The target is the Uri superfamily endonuclease from Salisediminibacterium halotolerans.

Target sequence: MEQANSTLYVVWLYVSQEKQITIGKKGTFSFPKGHYLYIGSAKRGLSQRLQRHYRLNKKKRWHIDYFRENASWRHSWVFQEASGECALQKYTADLLKGEYPVPSLGSSDCRCPAHLIKVPEMSKTKGDLLSRFWHENTFT

Starting minibinder: QSLEEEFREALRRYLRIHRENPGSEEALESFMEFIFFALVFLAWLERQGNPEKADEISEEVRRIIQ

The predicted pose of the binder on its target:
Amino acid sequence: MEQANSTLYVVWLYVSQEKQITIGKKGTFSFPKGHYLYIGSAKRGLSQRLQRHYRLNKKKRWHIDYFRENASWRHSWVFQEASGECALQKYTADLLKGEYPVPSLGSSDCRCPAHLIKVPEMSKTKGDLLSRFWHENTFT
Amino acid sequence: QSLEEEFREALRRYLRIHRENPGSEEALESFMEFIFFALVFLAWLERQGNPEKADEISEEVRRIIQ
Repeated sequence: MEQANSTLYVVWLYVSQEKQITIGKKGTFSFPKGHYLYIGSAKRGLSQRLQRHYRLNKKKRWHIDYFRENASWRHSWVFQEASGECALQKYTADLLKGEYPVPSLGSSDCRCPAHLIKVPEMSKTKGDLLSRFWHENTFT
Repeated sequence: QSLEEEFREALRRYLRIHRENPGSEEALESFMEFIFFALVFLAWLERQGNPEKADEISEEVRRIIQ
């Protein structure tokens, strides 16, 4: 069986104030103000897929579409990698101590908790940690 | 070129911008880019069967974002 390479993508979305959003038939969920990452992949048609995620005027087809129309698009990243979106989701949740506002959103074909992840607030104390890190790790 | 090099470059850029302009839009953008490349590198390390390095990188990133 040949392994096909997929292009992974991450979409950065922002919710400017707490909202209650109905996500298709999954129910209504609370979305705190802040930053969110949506993780996906495409074997073909990446540009069309991302353009569709970006567009607001569309028939809703995926659960992410209900969230998208209530959030501001900040950025997207793409890269060619075979690691898969589940591994990326796992590290996103573990490293960021991220929360899943909608269980199973974007993960119906995998065993991940969800592929939409709320990023916690950035800490003011990060400046102190970065100063220490800078001394130890900034040289090439 | 390599995922490790991309991660290291994104981290250096974030640290510089954050030090120079804390709280700026540029600092936020560079932080999110750094996070993206860290996550990609970690996922790749796991797929390559290198959990010891993945643990090291994870700990490094956690200290940065904590």

All structures and effects described here are computational predictions, and none has been measured.

## Variant 1: R16S

Introduced into the starting design, R16S leaves predicted binding about the same. Neither arginine nor serine makes steady contact with the target from this spot on the binder's first helix, so there is probably little to lose. The starting sequence remains the working design.

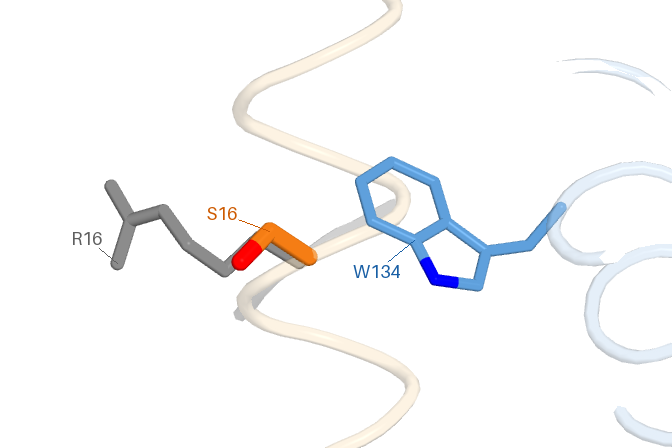
R16S near target W134, with the old side chain in gray, the new one in orange and target residues in blue. Throughout, dashed lines are the polar contacts of just the one model drawn; the description keeps to bonds found in a majority of the models.

## Variant 2: F31Y

The predicted consequence of F31Y is much stronger binding. On the binder's second helix, F31 rests against target loop residues M122 and K126. Tyrosine keeps the M122 contact, trades K126 for E121 and hydrogen bonds to the target backbone at P120.

Binder H18 also gains a hydrogen bond to the backbone of target S123, while binder A27 and M32 pick up target M122 and V119, respectively. The added hydroxyl seems to anchor the ring and help its neighbors settle against the loop. This becomes the working design.

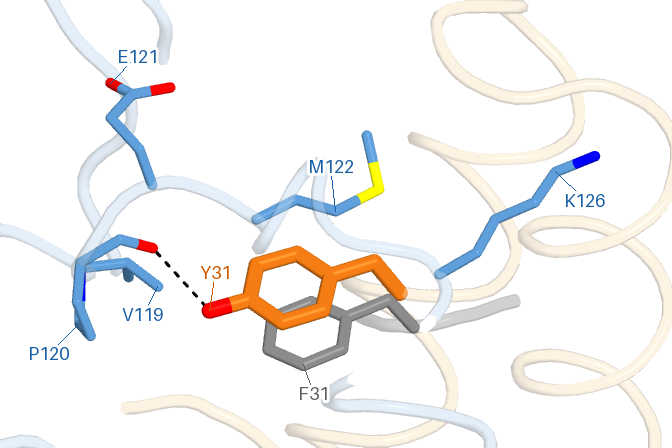
F31Y with target V119, P120, E121, M122 and K126.

## Variant 3: Y31D

Compared with the working design, Y31D is predicted to reduce affinity sharply. The binder adopts a different pose, with aspartate against target L129 and L130 and the tyrosine's loop contacts gone. A short, charged side chain probably cannot replace either the ring's surface or the hydroxyl's reach. Y31 stays.

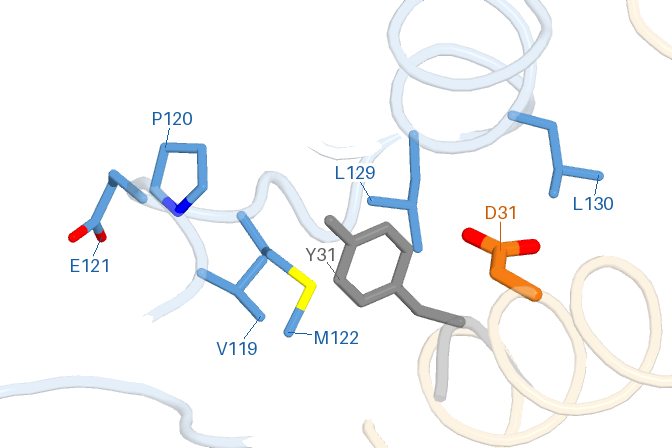
Y31D with target V119 through M122, L129 and L130.

## Variant 4: L28Y

Modelled affinity falls steeply following L28Y. The leucine, on the second helix, nestles against W12 and H35 on the target's strands. With tyrosine, the binder cannot be placed confidently, so there are no new contacts to interpret, though the ring may simply be too bulky. L28 is kept.

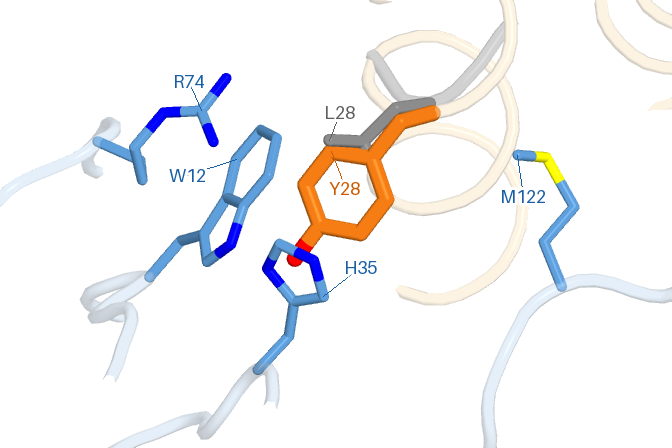
L28Y laid onto the earlier design's pose, with target W12, H35, R74 and M122.

## Variant 5: P22V

P22V renders the binder neither more nor less potent in the prediction. This binder loop position switches from target K126 to K124. Binder I64 gains contact with target F133, while binder Y31 loses target E121. These small changes may offset each other, and the working design keeps proline.

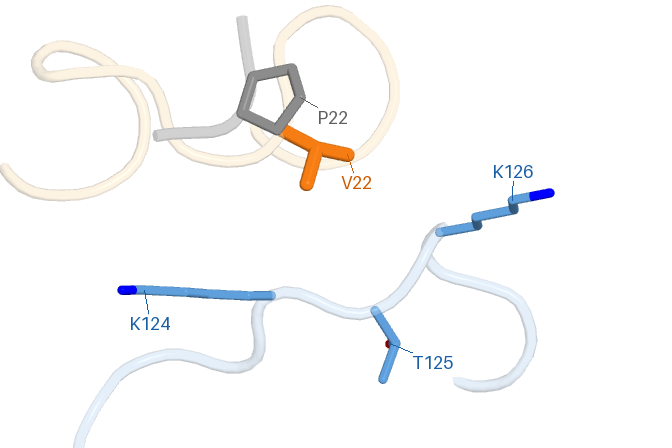
P22V with target K124, T125 and K126.

## Variant 6: P22D

P22D is a predicted loss for binding. Like valine, aspartate moves from target K126 to K124 and costs binder Y31 its contact with target E121. This time, though, binder H18 also loses its hydrogen bond to target S123, and binder A27 leaves target M122. That wider loosening of the loop may explain the difference, and no salt bridge to the lysine compensates. P22 stays.

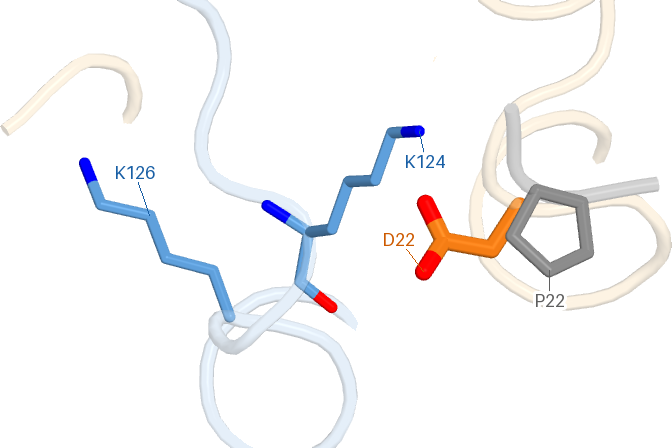
P22D with target K124 and K126.

## Variant 7: F36K

Swapped into the working design, F36K severely impairs predicted binding. From the second helix, phenylalanine covers target strand residues V10 and W77. The lysine variant has no reliable docked arrangement, plausibly because it puts a charge on a hydrophobic patch and removes the ring that suits it. F36 is retained.

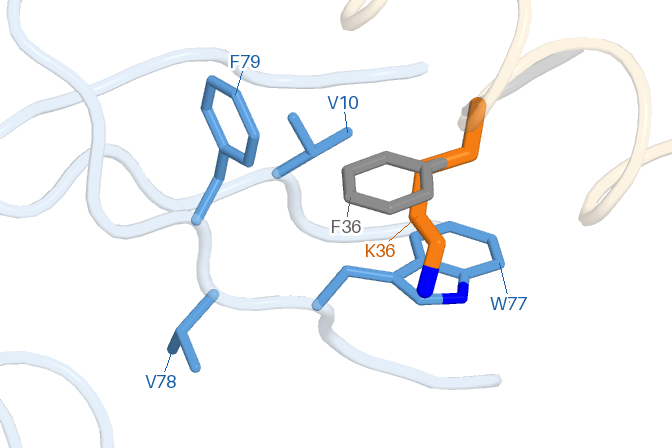
F36K laid onto the earlier design's pose, with target V10, W77, V78 and F79.

## Variant 8: L28F

The computed result of L28F is greatly weakened binding. Phenylalanine keeps target W12 and H35 and adds M122 and L130, but the pose shifts. Binder Y14 and A27 both lose target M122, and binder H18 loses its hydrogen bond to target S123. Together with L28Y, this suggests that an aromatic ring is too large here, even without a hydroxyl. Leucine stays.

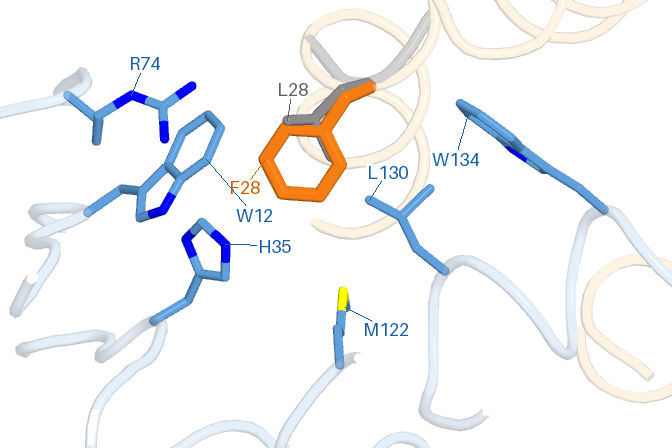
L28F with target W12, H35, M122 and L130, the old binder laid onto the new pose.

## Variant 9: E33L

Relative to the working design, E33L is expected to lower affinity. Glutamate on the second helix only grazes target W77, whereas leucine lies against it, and binder E46 gains a hydrogen bond to target Y91. Those added contacts don't explain the decline, although this position may prefer a polar side chain. The mutation is dropped.

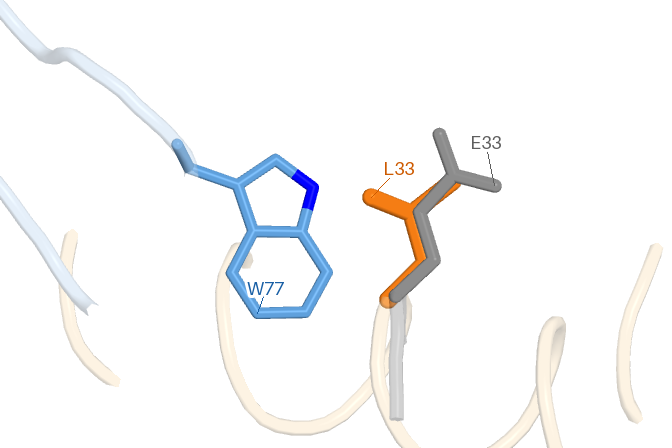
E33L with target W77.

## Variant 10: R47D

Predicted affinity decreases with R47D. The arginine, late in the second helix, forms a salt bridge with target E81, hydrogen bonds to target Q3 and touches target A82 and S83. Aspartate retains only S83, hydrogen bonding to its side chain and backbone, while binder Y31 adds contact with target P120. These gains apparently cannot offset losing the long, positive side chain near E81. R47 stays.

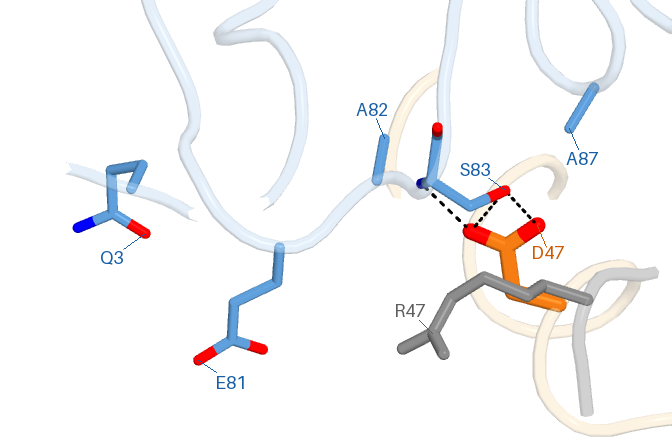
R47D with target Q3, E81, A82, S83 and A87.

## Variant 11: R47E

R47E makes the binder less potent in the model. Glutamate touches target S83 and A87 but gives up the arginine's salt bridge and hydrogen bond, and binder L39 loses target Y91. Since both acids fare worse, negative charge near target E81 is a more likely problem than length alone. The working design is unchanged.

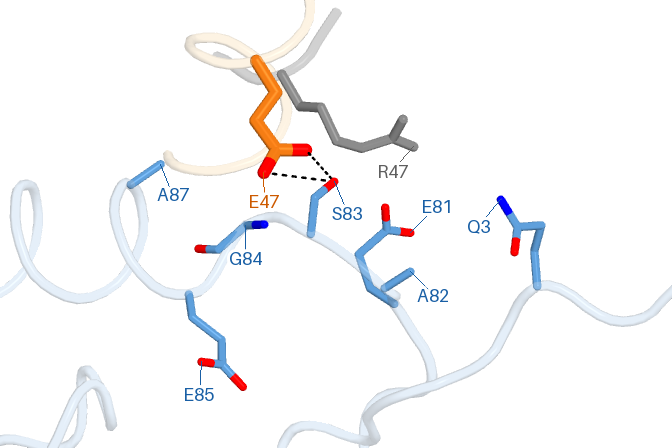
R47E with target Q3, E81, A82, S83 and A87.

## Variant 12: A38F

A38F is a large predicted loss for binding. This second-helix alanine just brushes L95 on a target helix, and with phenylalanine no dependable pose emerges. A light contact need not mean spare room: the ring could crowd the interface or the binder's own helices. A38 is kept.

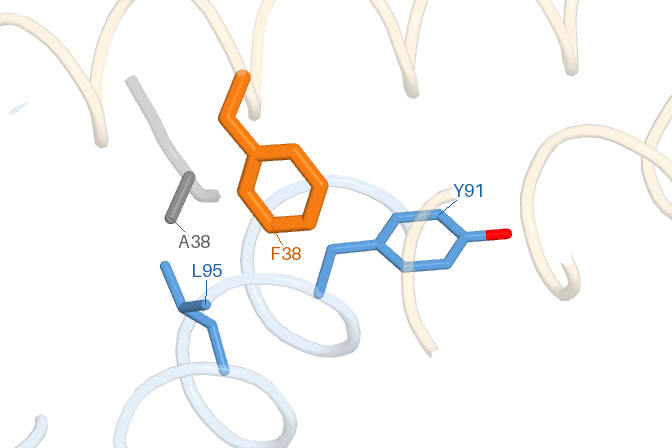
A38F with target Y91 and L95.

## Variant 13: R19H

Placed in the working design, R19H boosts predicted binding. The first-helix arginine has no lasting target contact, and histidine only skims target S131. Farther away, binder E46 gains a hydrogen bond to target Y91, but that bond also appears with E33L, which fares worse. The contacts therefore offer no clear explanation. R19H joins F31Y in the working design.

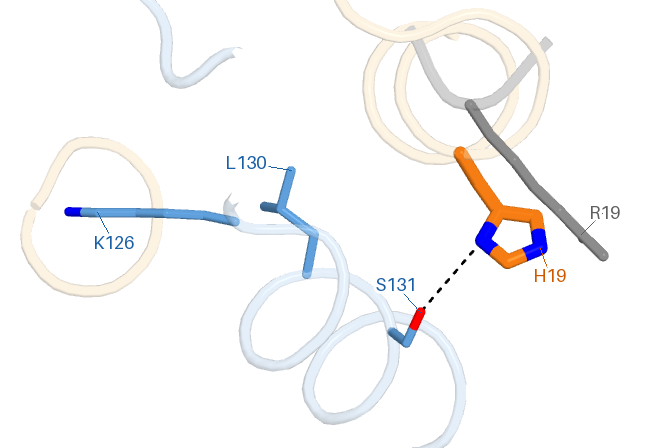
R19H with target K126, L130 and S131.

## Variant 14: L3K

The expected effect of L3K is weakened binding. Near the start of the first helix, leucine rests on target F79, whereas lysine forms a salt bridge with target E81. Binder F36 picks up target F79, and binder R62 picks up target L95. An exposed salt bridge may be worth less than leucine's hydrophobic packing, though the contacts don't settle this. L3 stays.

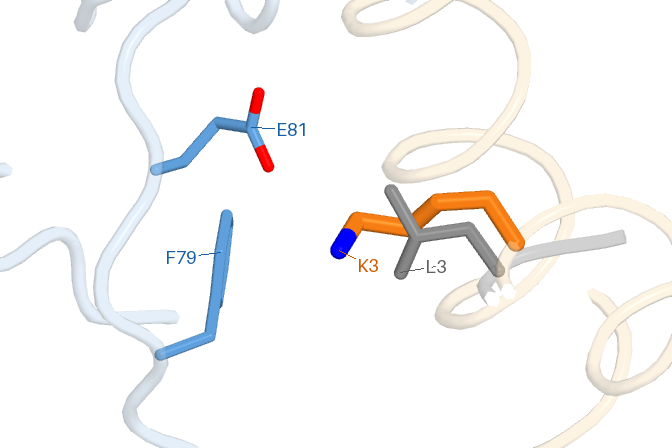
L3K with target F79 and E81.

## Variant 15: R47K

R47K is predicted to roughly preserve the working design's affinity. In the current model, arginine's only steady contact is target S83, so its earlier salt bridge is not a constant feature. Lysine keeps S83, and binder P22 gains target K126. Alongside the acidic variants, this suggests that positive charge matters more than which basic residue supplies it. Arginine remains.

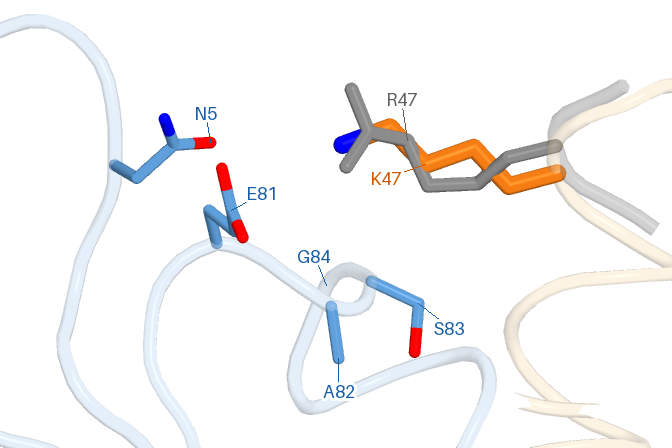
R47K with target E81, A82 and S83.

## Variant 16: E33Q

Computed affinity is essentially maintained following E33Q. Glutamine turns a glancing contact with target W77 into packing and a hydrogen bond, with no net benefit. Its tolerance, in contrast to leucine, fits a preference for polarity here without any need for negative charge. The working design keeps E33.

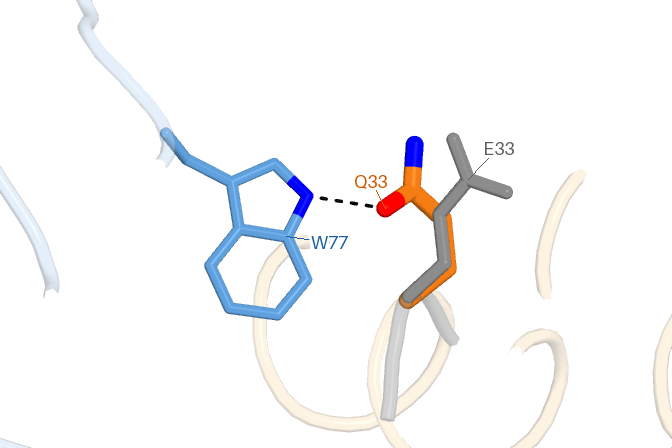
E33Q with target W77.

## Variant 17: E29K

E29K renders the binder less potent, according to the prediction. Both side chains lie against target W12 from the second helix, and binder R12 gains contact with target T138. The packing doesn't account for the drop, but the charge reversal might, since target R74 is in the same region. E29 stays.

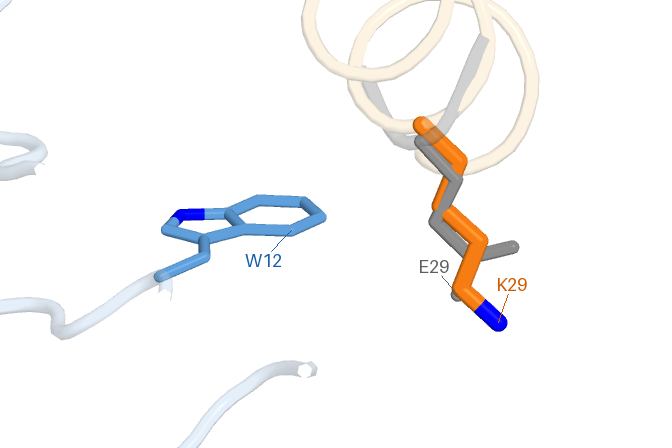
E29K with target W12.

## Variant 18: S58R

S58R is a predicted gain for binding. On the third helix, serine scarcely reaches target L95, while arginine lies along both D94 and L95. Binder R62 gains a hydrogen bond to the backbone of target D94, and binder F36 and A43 meet target F79 and Y91, respectively. In exchange, binder L3 loses F79, and binder L39 and L42 lose Y91.

Arginine's long stem probably covers the target helix better, and its charge suits the acidic D94, although no salt bridge appears. S58R enters the working design.

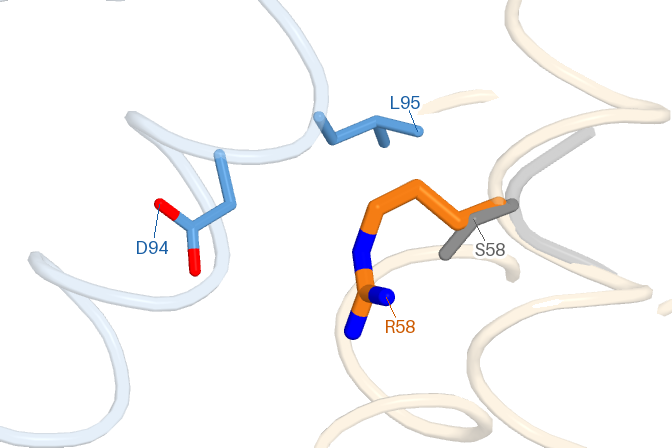
S58R with target D94 and L95.

## Variant 19: E29I

In the working design, E29I badly impairs modelled binding. Isoleucine leaves target W12 for H75. Binder E33 gains target W77, but binder H18 loses its hydrogen bond to target S123, and binder Y31 and M32 lose target V119 and H35, respectively. With lysine also worse, glutamate's charge may be useful here, and the branched isoleucine may additionally disturb neighboring packing. E29 is retained.

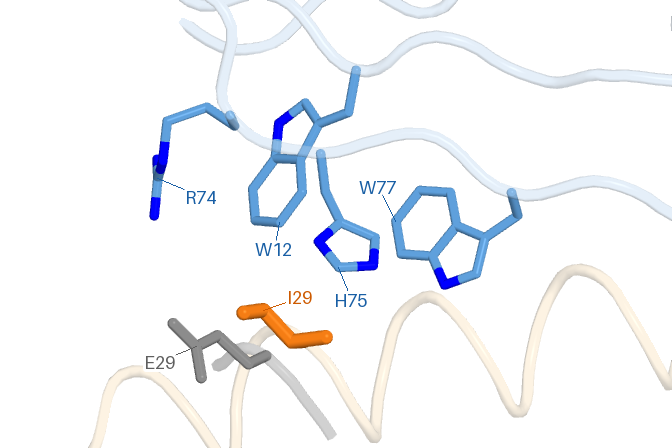
E29I with target W12, R74, H75 and W77.

## What the predictions favor

The best design combines F31Y, R19H and S58R. It has a confidently modelled interface and is predicted to bind far better than the starting design.

Final sequence: QSLEEEFREALRRYLRIHHENPGSEEALESYMEFIFFALVFLAWLERQGNPEKADEIREEVRRIIQ

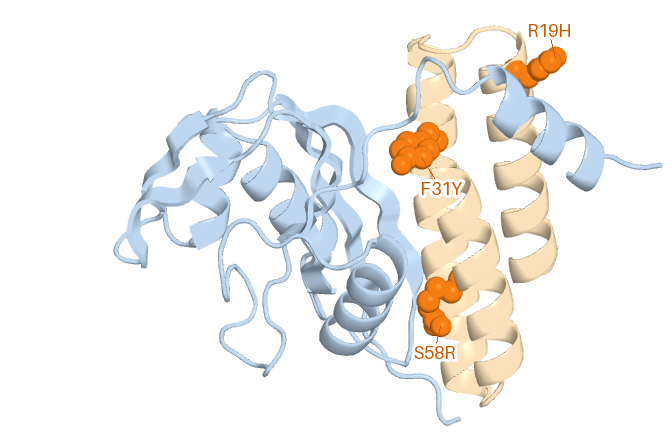
The final complex, with the target in pale blue, the binder in pale orange and side chains that differ from the start as orange spheres.

The predictions favor a largely hydrophobic second helix spanning the target's strands and adjacent helix. Binder L28 and M32 cover target W12 and H35, binder F36 and V40 cover the patch formed by target V10, W77 and F79, and binder I35, L39 and L42 meet target T92, L95 and L96. Of these, only 28 and 36 are tested, favoring leucine over aromatics at 28 and phenylalanine over lysine at 36.

The target loop from V119 to S123 favors an aromatic that can also hydrogen bond to its backbone. Tyrosine at binder position 31 does this and gives the largest predicted improvement, with binder H18 holding the same loop. Elsewhere on the binder, the models prefer arginine at 58 along target D94 and L95, a basic residue at 47, glutamate at 29, a polar residue at 33 and, for unclear reasons, histidine at 19.

The changes to avoid in the binder are aromatic bulk at 28 or 38, lysine at 3 or 36, acids at 22, 31 or 47, lysine or isoleucine at 29, and leucine at 33. Extra contacts alone are a poor guide, especially when they cost the binder its hold on the target loop.